Scientist: The target is an EthD domain-containing protein from leotiomyceta: MTFSILLFNYRKPGVTPAEFRAKCEALIPLIKEITGQHFPLAHTRRYLLRTEGKGETERNPTTPATVPRGSQADFDYDAIAELTFADQAAFGKFIALMQEPDNAKRIAEAEDEVMDKTKSGIVVLGETIVTTKD

The starting nanobody, numbered sequentially along its chain, is: QVQLQESGGGLVQAGGSLRLSCAASGSIPDFWLLGWYRQAPGKLRELVAAIFRNDFTIYADSVKGRFTISRDNAKNTVYLQMNSLKAEDTAVYYCNAAALRGNSYMVYWGQGTQVTVSS

In silico complex, binder last:
């Protein structure tokens, strides 16, 4: 049974959505370098569509999300990432490498430029069920 | 400034038990992750068990049903109860902790304690 998590990521004040995306994407090669064969089976990033305009929340006053239904407050995060591992043990090996002192320092320095870690969230996924056209 | 100190390691016969302790000292933050890792010679450090802020636990497959991680937040201590020990459990065991301090991600490691399981 696979082991998957979702990460909810928020940009720091003053960081643009484009800068946030560019810096987050630059982390992926670094994570691959650090973790090698223990990189997740999949690491998916989904960035909300944000445009210039009047926002409705303190966090996103000039870059509202595009929300056809619901409220801006429901979508103040900037990205959802999903990481999938073969099992919990594979996740543990990944975490061990990410937490080695030099590796952790490199990741933390890059994240600190763009990420509001006080708002970040991680949730463990249950079942993932996919239905495709056909 | 956080220091993690492991204790409880030693020599034990196969089938026996040990309880490892890891005490945090210094300016102790709110840890979102506490864990035990081990490293045998020539191998990468591997996860043994971890406990998260909400008491969600994960275990390596090789120790499930034999090892139990627990925590005492009042004492800033994490434990690893190791039962039914096997020769392949021989390793240096490291305590690990992670916390957010302001916007800074902090990771801490102990110096390790040797566990040797004789057959």
């Amino acid at each position: 049974m696979t082991f998957s998590i979702l990460l909810f990521n928020y940009r720091k004040p003053g960081v643009t959505p484009a800068e946030f995306r560019a810096k987050c994407e630059a982390l992926i090669p670094l994570i691959k370098e650090i973790t090698g064969q223990h990189f997740p089976l999949a690491h998916t990033r989904r960035y909300l569509l944000r445009t210039e305009g009047k926002g409705e929340t303190e966090r996103n006053p000039t870059t509202p999300a595009t929300v056809p239904r619901g409220s801006q407050a429901d979508f103040d995060y900037d990205a959802i990432a999903e990481l999938t591992f073969a099992d919990q043990a594979a996740f543990g090996k990944f975490i061990a490498l990410m937490q080695e002192p030099d590796n952790a320092k490199r990741i933390a320095e890059a994240e600190d430029e763009v990420m509001d870690k006080t708002k970040s969230g991680i949730v463990v996924l249950g079942e993932t069920i996919v239905t495709t056209k056909d | 400034q956080v220091q993690l100190q492991e204790s409880g390691g030693g020599l034990v016969q196969a089938g026996g038990s040990l309880r490892l302790s890891c005490a945090a000292s210094g300016s102790i933050p709110d840890f979102w992750l506490l864990g035990w890792y081990r490293q045998a010679p020539g191998k990468l450090r591997e996860l043994v068990a971890a406990i998260f802020r909400n008491d969600f636990t994960i275990y390596a497959d090789s120790v499930k049903g034999r090892f139990t991680i627990s925590r005492d937040n009042a004492k800033n201590t994490v434990y690893l109860q190791m039962n039914s020990l096997k020769a392949e459990d021989t390793a240096v065991y490291y305590c690990n902790a992670a916390a957010l301090r302001g916007n800074s991600y902090m990771v801490y490691w102990g110096q390790g304690t040797q566990v040797t399981v004789s057959s």

Every structure and every shift in binding here is a prediction, not a measurement.

Sort the nanobody change Leu100→Ile, in CDR3, by predicted binding: stronger, weaker or no change.

Colleague: Essentially no change. Leucine rests against the target's Lys117 and Thr118, while isoleucine reaches only Lys117. The two are equally large and similarly hydrophobic, which may be why the swap is tolerated here. The starting design remains the parent.

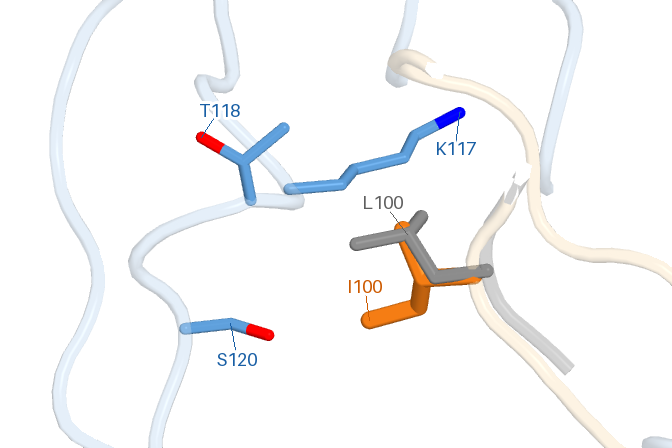
Leu100→Ile beside the target's Lys117, Thr118 and Ser120, with the old side chain gray, the new one orange and target residues blue. Throughout, dashed lines are the polar contacts of just the one model drawn; a bond that most other predictions lack is treated as absent in the text.

Scientist: Characterise the predicted effect of Leu100→Pro.

Colleague: Very unfavourable. With proline, the nanobody has no reliable modelled position on the target. Proline restricts the backbone and lacks leucine's reach, so it may distort CDR3 as well as give up the packing against the target's Lys117 and Thr118. Leucine stays.

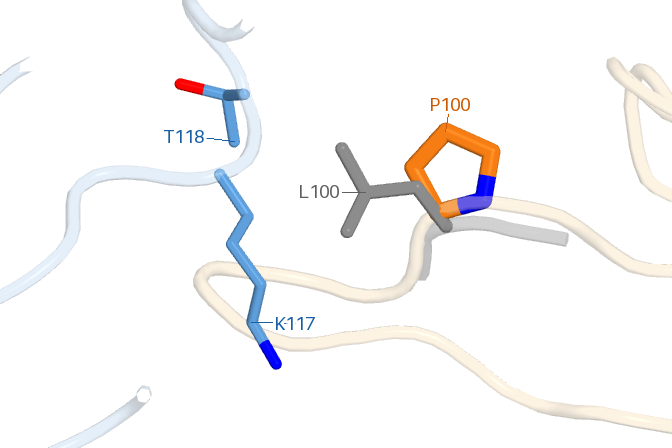
Leu100→Pro with the target's Lys117 and Thr118.

Scientist: Is Met106→Val, also in CDR3, likely to harm binding?

Colleague: No, it is predicted to help, and this candidate becomes the parent. The contacts don't explain the gain: neither side chain keeps a steady hold on the target, and the nanobody's Trp109 even loses its packing against the target's Pro101. Valine favours an extended backbone and might steady the loop, but that is conjecture.

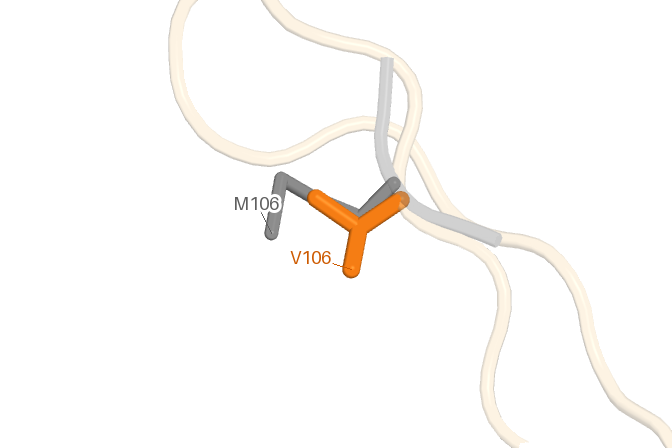
Met106→Val, with no target residue near enough to be drawn.

Scientist: Verdict on Gly102→Tyr?

Colleague: Highly detrimental, by prediction. This CDR3 glycine only brushes the target's Thr118, yet with tyrosine no dependable complex emerges. Glycine can adopt backbone angles that other residues find costly, so the loop may need it to turn, or may lack room for a ring. The parent keeps glycine.

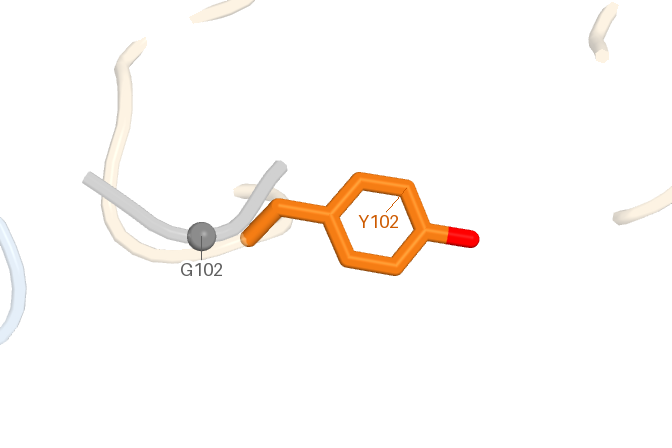
Gly102→Tyr, shown alone because no target residue lies close enough.

Scientist: With Val106 in place, where does Leu100→Ile fall: stronger, weaker or unchanged?

Colleague: Weaker, in the prediction. Isoleucine again keeps the target's Lys117 and loses Thr118, and this time the nanobody's Asn96 also loses a hydrogen bond to the target's Gln99. Branching next to the backbone may nudge the loop in a way this parent absorbs less easily. The change is dropped.

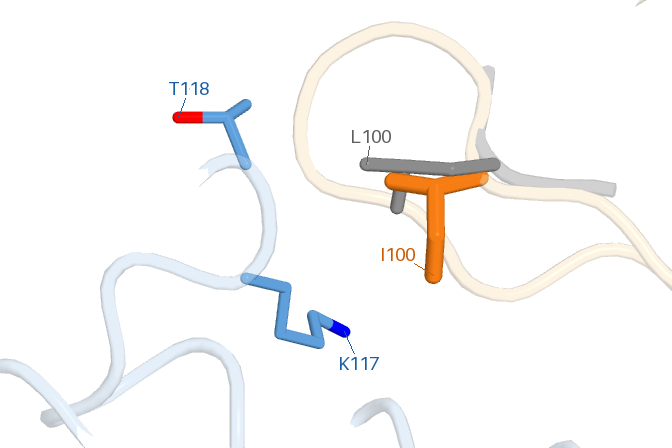
Leu100→Ile next to the target's Lys117 and Thr118.

Scientist: How would you characterise Ser104→Arg?

Colleague: Favourable: predicted binding improves. The CDR3 serine merely grazes the target's Asp112 and Lys117. Arginine lies along a target helix, against Ala108, Glu109 and Asp112, and forms a salt bridge with Asp112. Its length and positive charge appear well suited to this acidic surface. The parent now carries Val106 and Arg104.

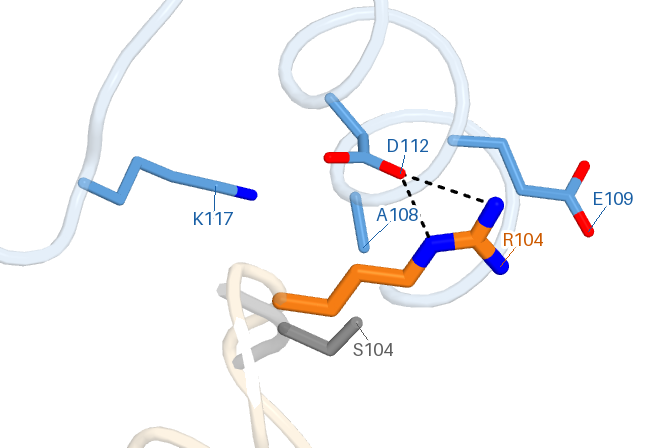
Ser104→Arg with the target's Ala108, Glu109, Asp112 and Lys117.

Scientist: Is Asn103→Gln, next door, likely to be harmful?

Colleague: Yes, predicted binding falls sharply. Asparagine hydrogen bonds to the target's Asp112 and to the backbone of Met115 and Lys117. Glutamine still bonds with Lys117, but trades Asp112 and Met115 for Asp116. The nanobody's Arg104 also stops packing against Glu109 and Asp112, and its framework Arg45 loses a salt bridge to the target's Glu100. The amide is the same, but one extra carbon seems to put it out of register. Asparagine is retained.

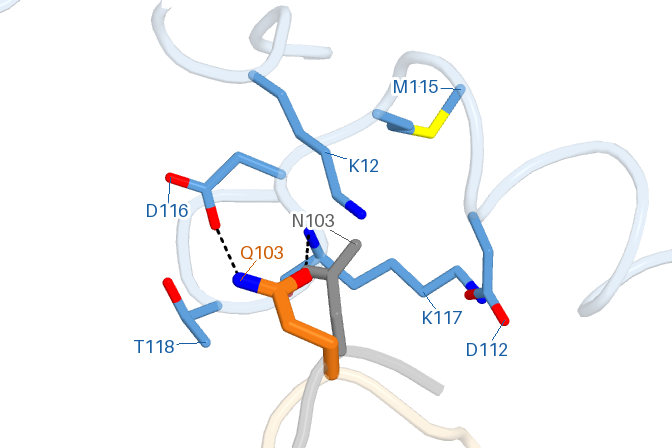
Asn103→Gln among the target's Lys12, Asp112, Met115, Asp116, Lys117 and Thr118.

Scientist: And the verdict on Asn103→Lys?

Colleague: Severely detrimental in the model, which finds no convincing placement for the nanobody. A positive charge might seem attractive near the target's Asp112, but lysine is long and can only donate hydrogen bonds, whereas asparagine both donates and accepts. Together with the glutamine result, this suggests that the site calls for a short, precisely placed amide. The parent stands.

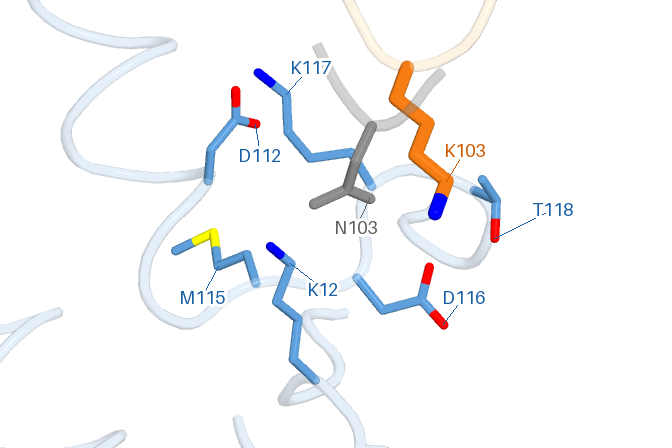
Asn103→Lys among the target's Lys12, Asp112, Met115, Asp116, Lys117 and Thr118.

Scientist: Sort Phe52→Glu, in CDR2: stronger binder, weaker binder or no change?

Colleague: A much weaker predicted binder. Phenylalanine packs against Phe91 on a target helix, while glutamate makes no lasting contact. The nanobody's Phe56 also loses its contact with Val124 on a target strand. A carboxylate is costly to take out of water and is probably a poor partner for this hydrophobic patch. Phe52 stays.

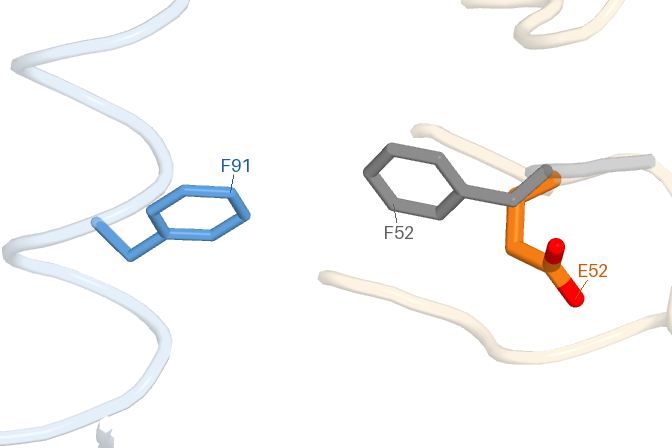
Phe52→Glu beside the target's Phe91.

Scientist: Back in CDR3, what is the effect of Tyr105→Phe?

Colleague: Strongly unfavourable for predicted binding. Tyrosine leans on the target's Lys117 and hydrogen bonds to Ser120. Phenylalanine, lacking only the hydroxyl, holds neither. The losses spread: the nanobody's Tyr37 and Asn96 give up hydrogen bonds to the target's Gln99, and its Phe56 leaves Val124. I infer that a polar group helps anchor this position and that a ring alone is insufficient. The change is not kept.

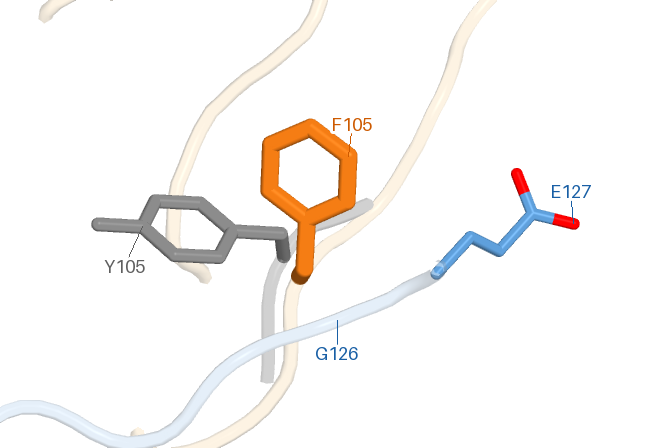
Tyr105→Phe, with the old binder laid onto the new pose and the target's Gly126 and Glu127 drawn.

Scientist: Is the pair Leu33→Ser/Arg104→Tyr likely to do harm?

Colleague: No, it is predicted to be about neutral. In CDR1, Leu33 lightly touches the target's Ile95 and Gln99, and serine just skims Gln99. Tyr104 packs against the target's Asp112 and hydrogen bonds to it in place of the salt bridge, but gives up Ala108 and Glu109. Elsewhere, the nanobody's Phe56 gains contact with the target's Gln88, while Phe52 loses Phe91 and Tyr105 loses its packing on Lys117.

A neutral hydrogen bond donor may therefore serve at 104, though the two changes could be masking each other. Neither is carried forward.

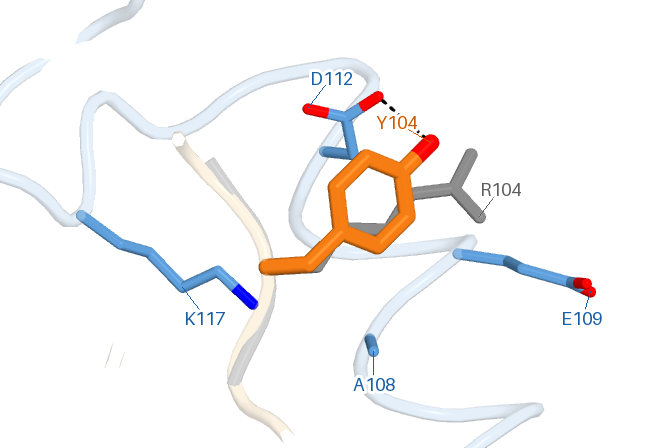
Arg104→Tyr with the target's Ala108, Glu109, Asp112 and Lys117.

Scientist: Verdict on Ile58→Tyr, in CDR2?

Colleague: Predicted to be very detrimental. Isoleucine sits against the target's Gln88 and Phe91. Tyrosine keeps Gln88 but meets Gly92 instead of Phe91, and the salt bridge from the nanobody's Arg45 to the target's Glu100 disappears. The larger ring may shift the way the nanobody sits on this helix. Isoleucine remains.

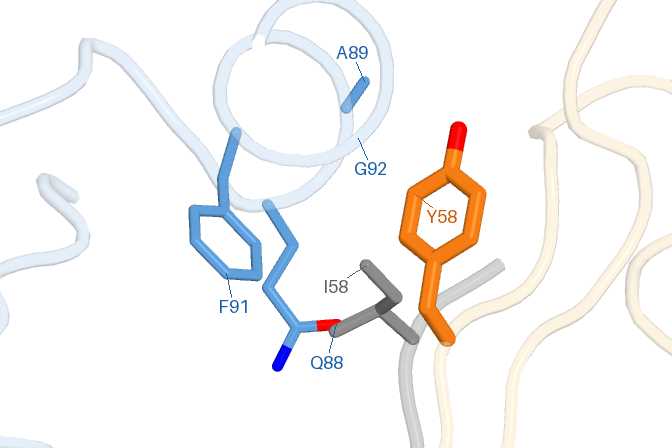
Ile58→Tyr against the target's Gln88, Ala89, Phe91 and Gly92.

Scientist: On the parent with both Val106 and Arg104, does Leu100→Ile come out stronger, weaker or the same?

Colleague: Far weaker, as predicted. Leucine's packing on the target's Lys117 and Thr118 gives way to a complex with no trustworthy arrangement. The same swap has been neutral, then harmful, then very harmful, so its cost appears to depend on the rest of CDR3, though the contacts don't show why. Leu100 stays.

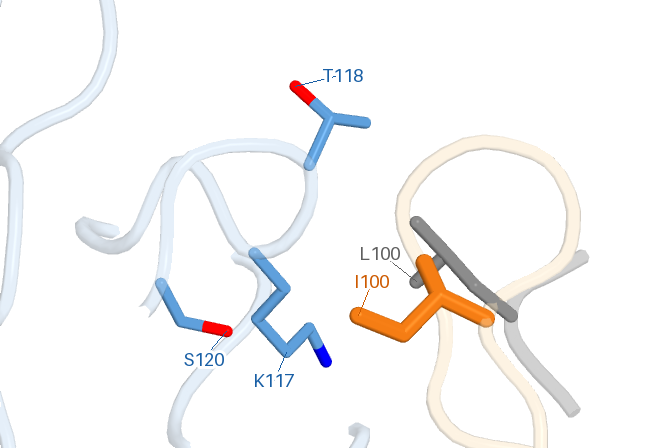
Leu100→Ile near the target's Lys117, Thr118 and Ser120.

Scientist: Characterise the effect of Tyr59→Trp/Tyr105→Asp.

Colleague: Highly favourable: predicted binding improves greatly, and this is the new parent. Asp105 replaces tyrosine's packing on the target's Lys117 and hydrogen bond to Ser120 with a salt bridge to Lys117, despite lying near the like-charged Glu111. In CDR2, Tyr59 only brushes the target's Ala89, and tryptophan only brushes Gln88 and Ala89. The nanobody's Leu33 gains packing on the target's Gln99 and Val107 on Ala104, while Tyr37 loses its hydrogen bond to Gln99.

The salt bridge is a tempting explanation, and fits the idea that 105 needs a polar anchor. But neither change appears alone, so the credit belongs to the pair.

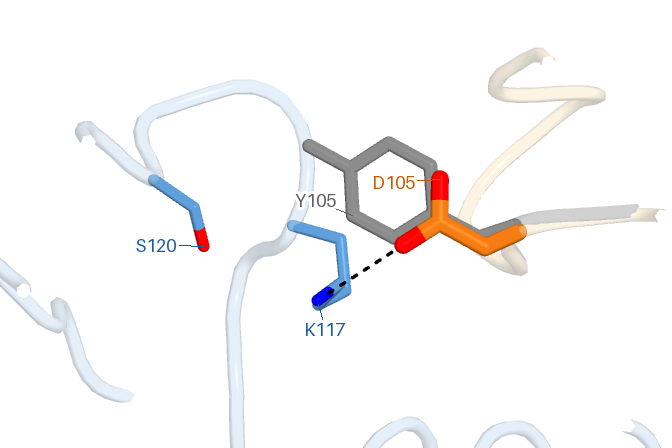
Tyr105→Asp with the target's Lys117 and Ser120.

Scientist: Is Asp105→Glu/Val107→Tyr likely to be harmful?

Colleague: Yes, predicted binding suffers. Glutamate keeps the charge but loses the salt bridge, only grazing the target's Ala108 and Lys117. Tyr107, in CDR3, packs against the target's Gln99 and Ala104, just as valine does. The nanobody's Tyr37 regains its hydrogen bond to Gln99, but Leu33 loses its packing there and Trp109 loses Pro101. Glutamate may be too long, tyrosine too bulky, or both, and this pair cannot tell us which. Neither is kept.

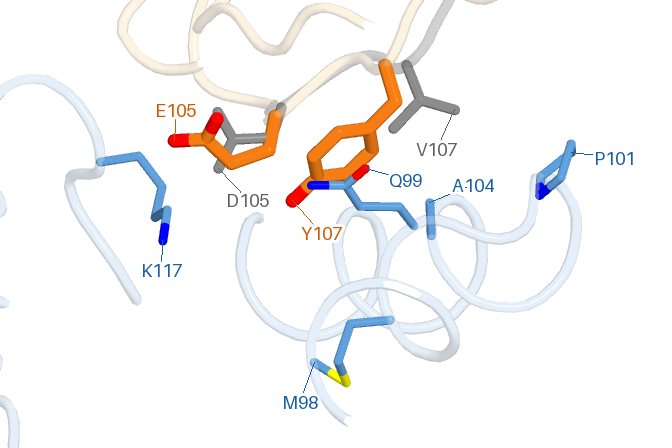
Asp105→Glu/Val107→Tyr with the target's Met98, Gln99, Pro101, Ala104 and Lys117.

Scientist: Which design is best overall?

Colleague: The one carrying Tyr59→Trp/Ser104→Arg/Tyr105→Asp/Met106→Val. It is predicted to bind far better than the start, with a confidently modelled interface: QVQLQESGGGLVQAGGSLRLSCAASGSIPDFWLLGWYRQAPGKLRELVAAIFRNDFTIWADSVKGRFTISRDNAKNTVYLQMNSLKAEDTAVYYCNAAALRGNRDVVYWGQGTQVTVSS

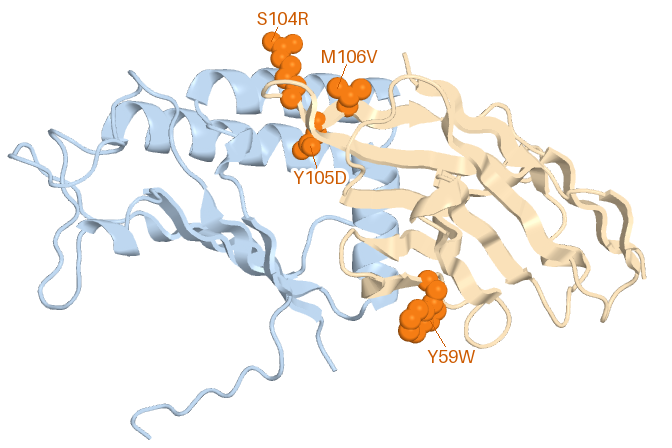
The whole final complex, with the target pale blue, the nanobody pale orange and the side chains that differ from the start as orange spheres.

Scientist: So what does this target want from a binder?

Colleague: The predictions favour hydrophobic CDR2 side chains on one patch: Phe52 and a compact Ile58 against the target's Phe91, and Phe56 against Phe3 and Val124. The framework adds Leu47 on the target's Gly92, Tyr37 on Ala96, Arg45 paired with Glu100, and Trp109 on Gln99 and Pro101.

In CDR3, they favour closely fitted polar groups: the short amide of Asn103 for the target's Asp112 and nearby backbone, a long donor such as Arg104 for Asp112, and Asp105 for Lys117, a change seen only alongside Trp59. Around these, they favour Leu100 on the target's Lys117 and Thr118, glycine at 102, and valine at 106 and 107.

They argue against a negative charge at 52, a large ring at 58 or 102, proline or isoleucine at 100, longer side chains at 103, phenylalanine at 105, and Glu105 combined with Tyr107. On this surface, even one added carbon or one missing hydroxyl can carry a large predicted cost.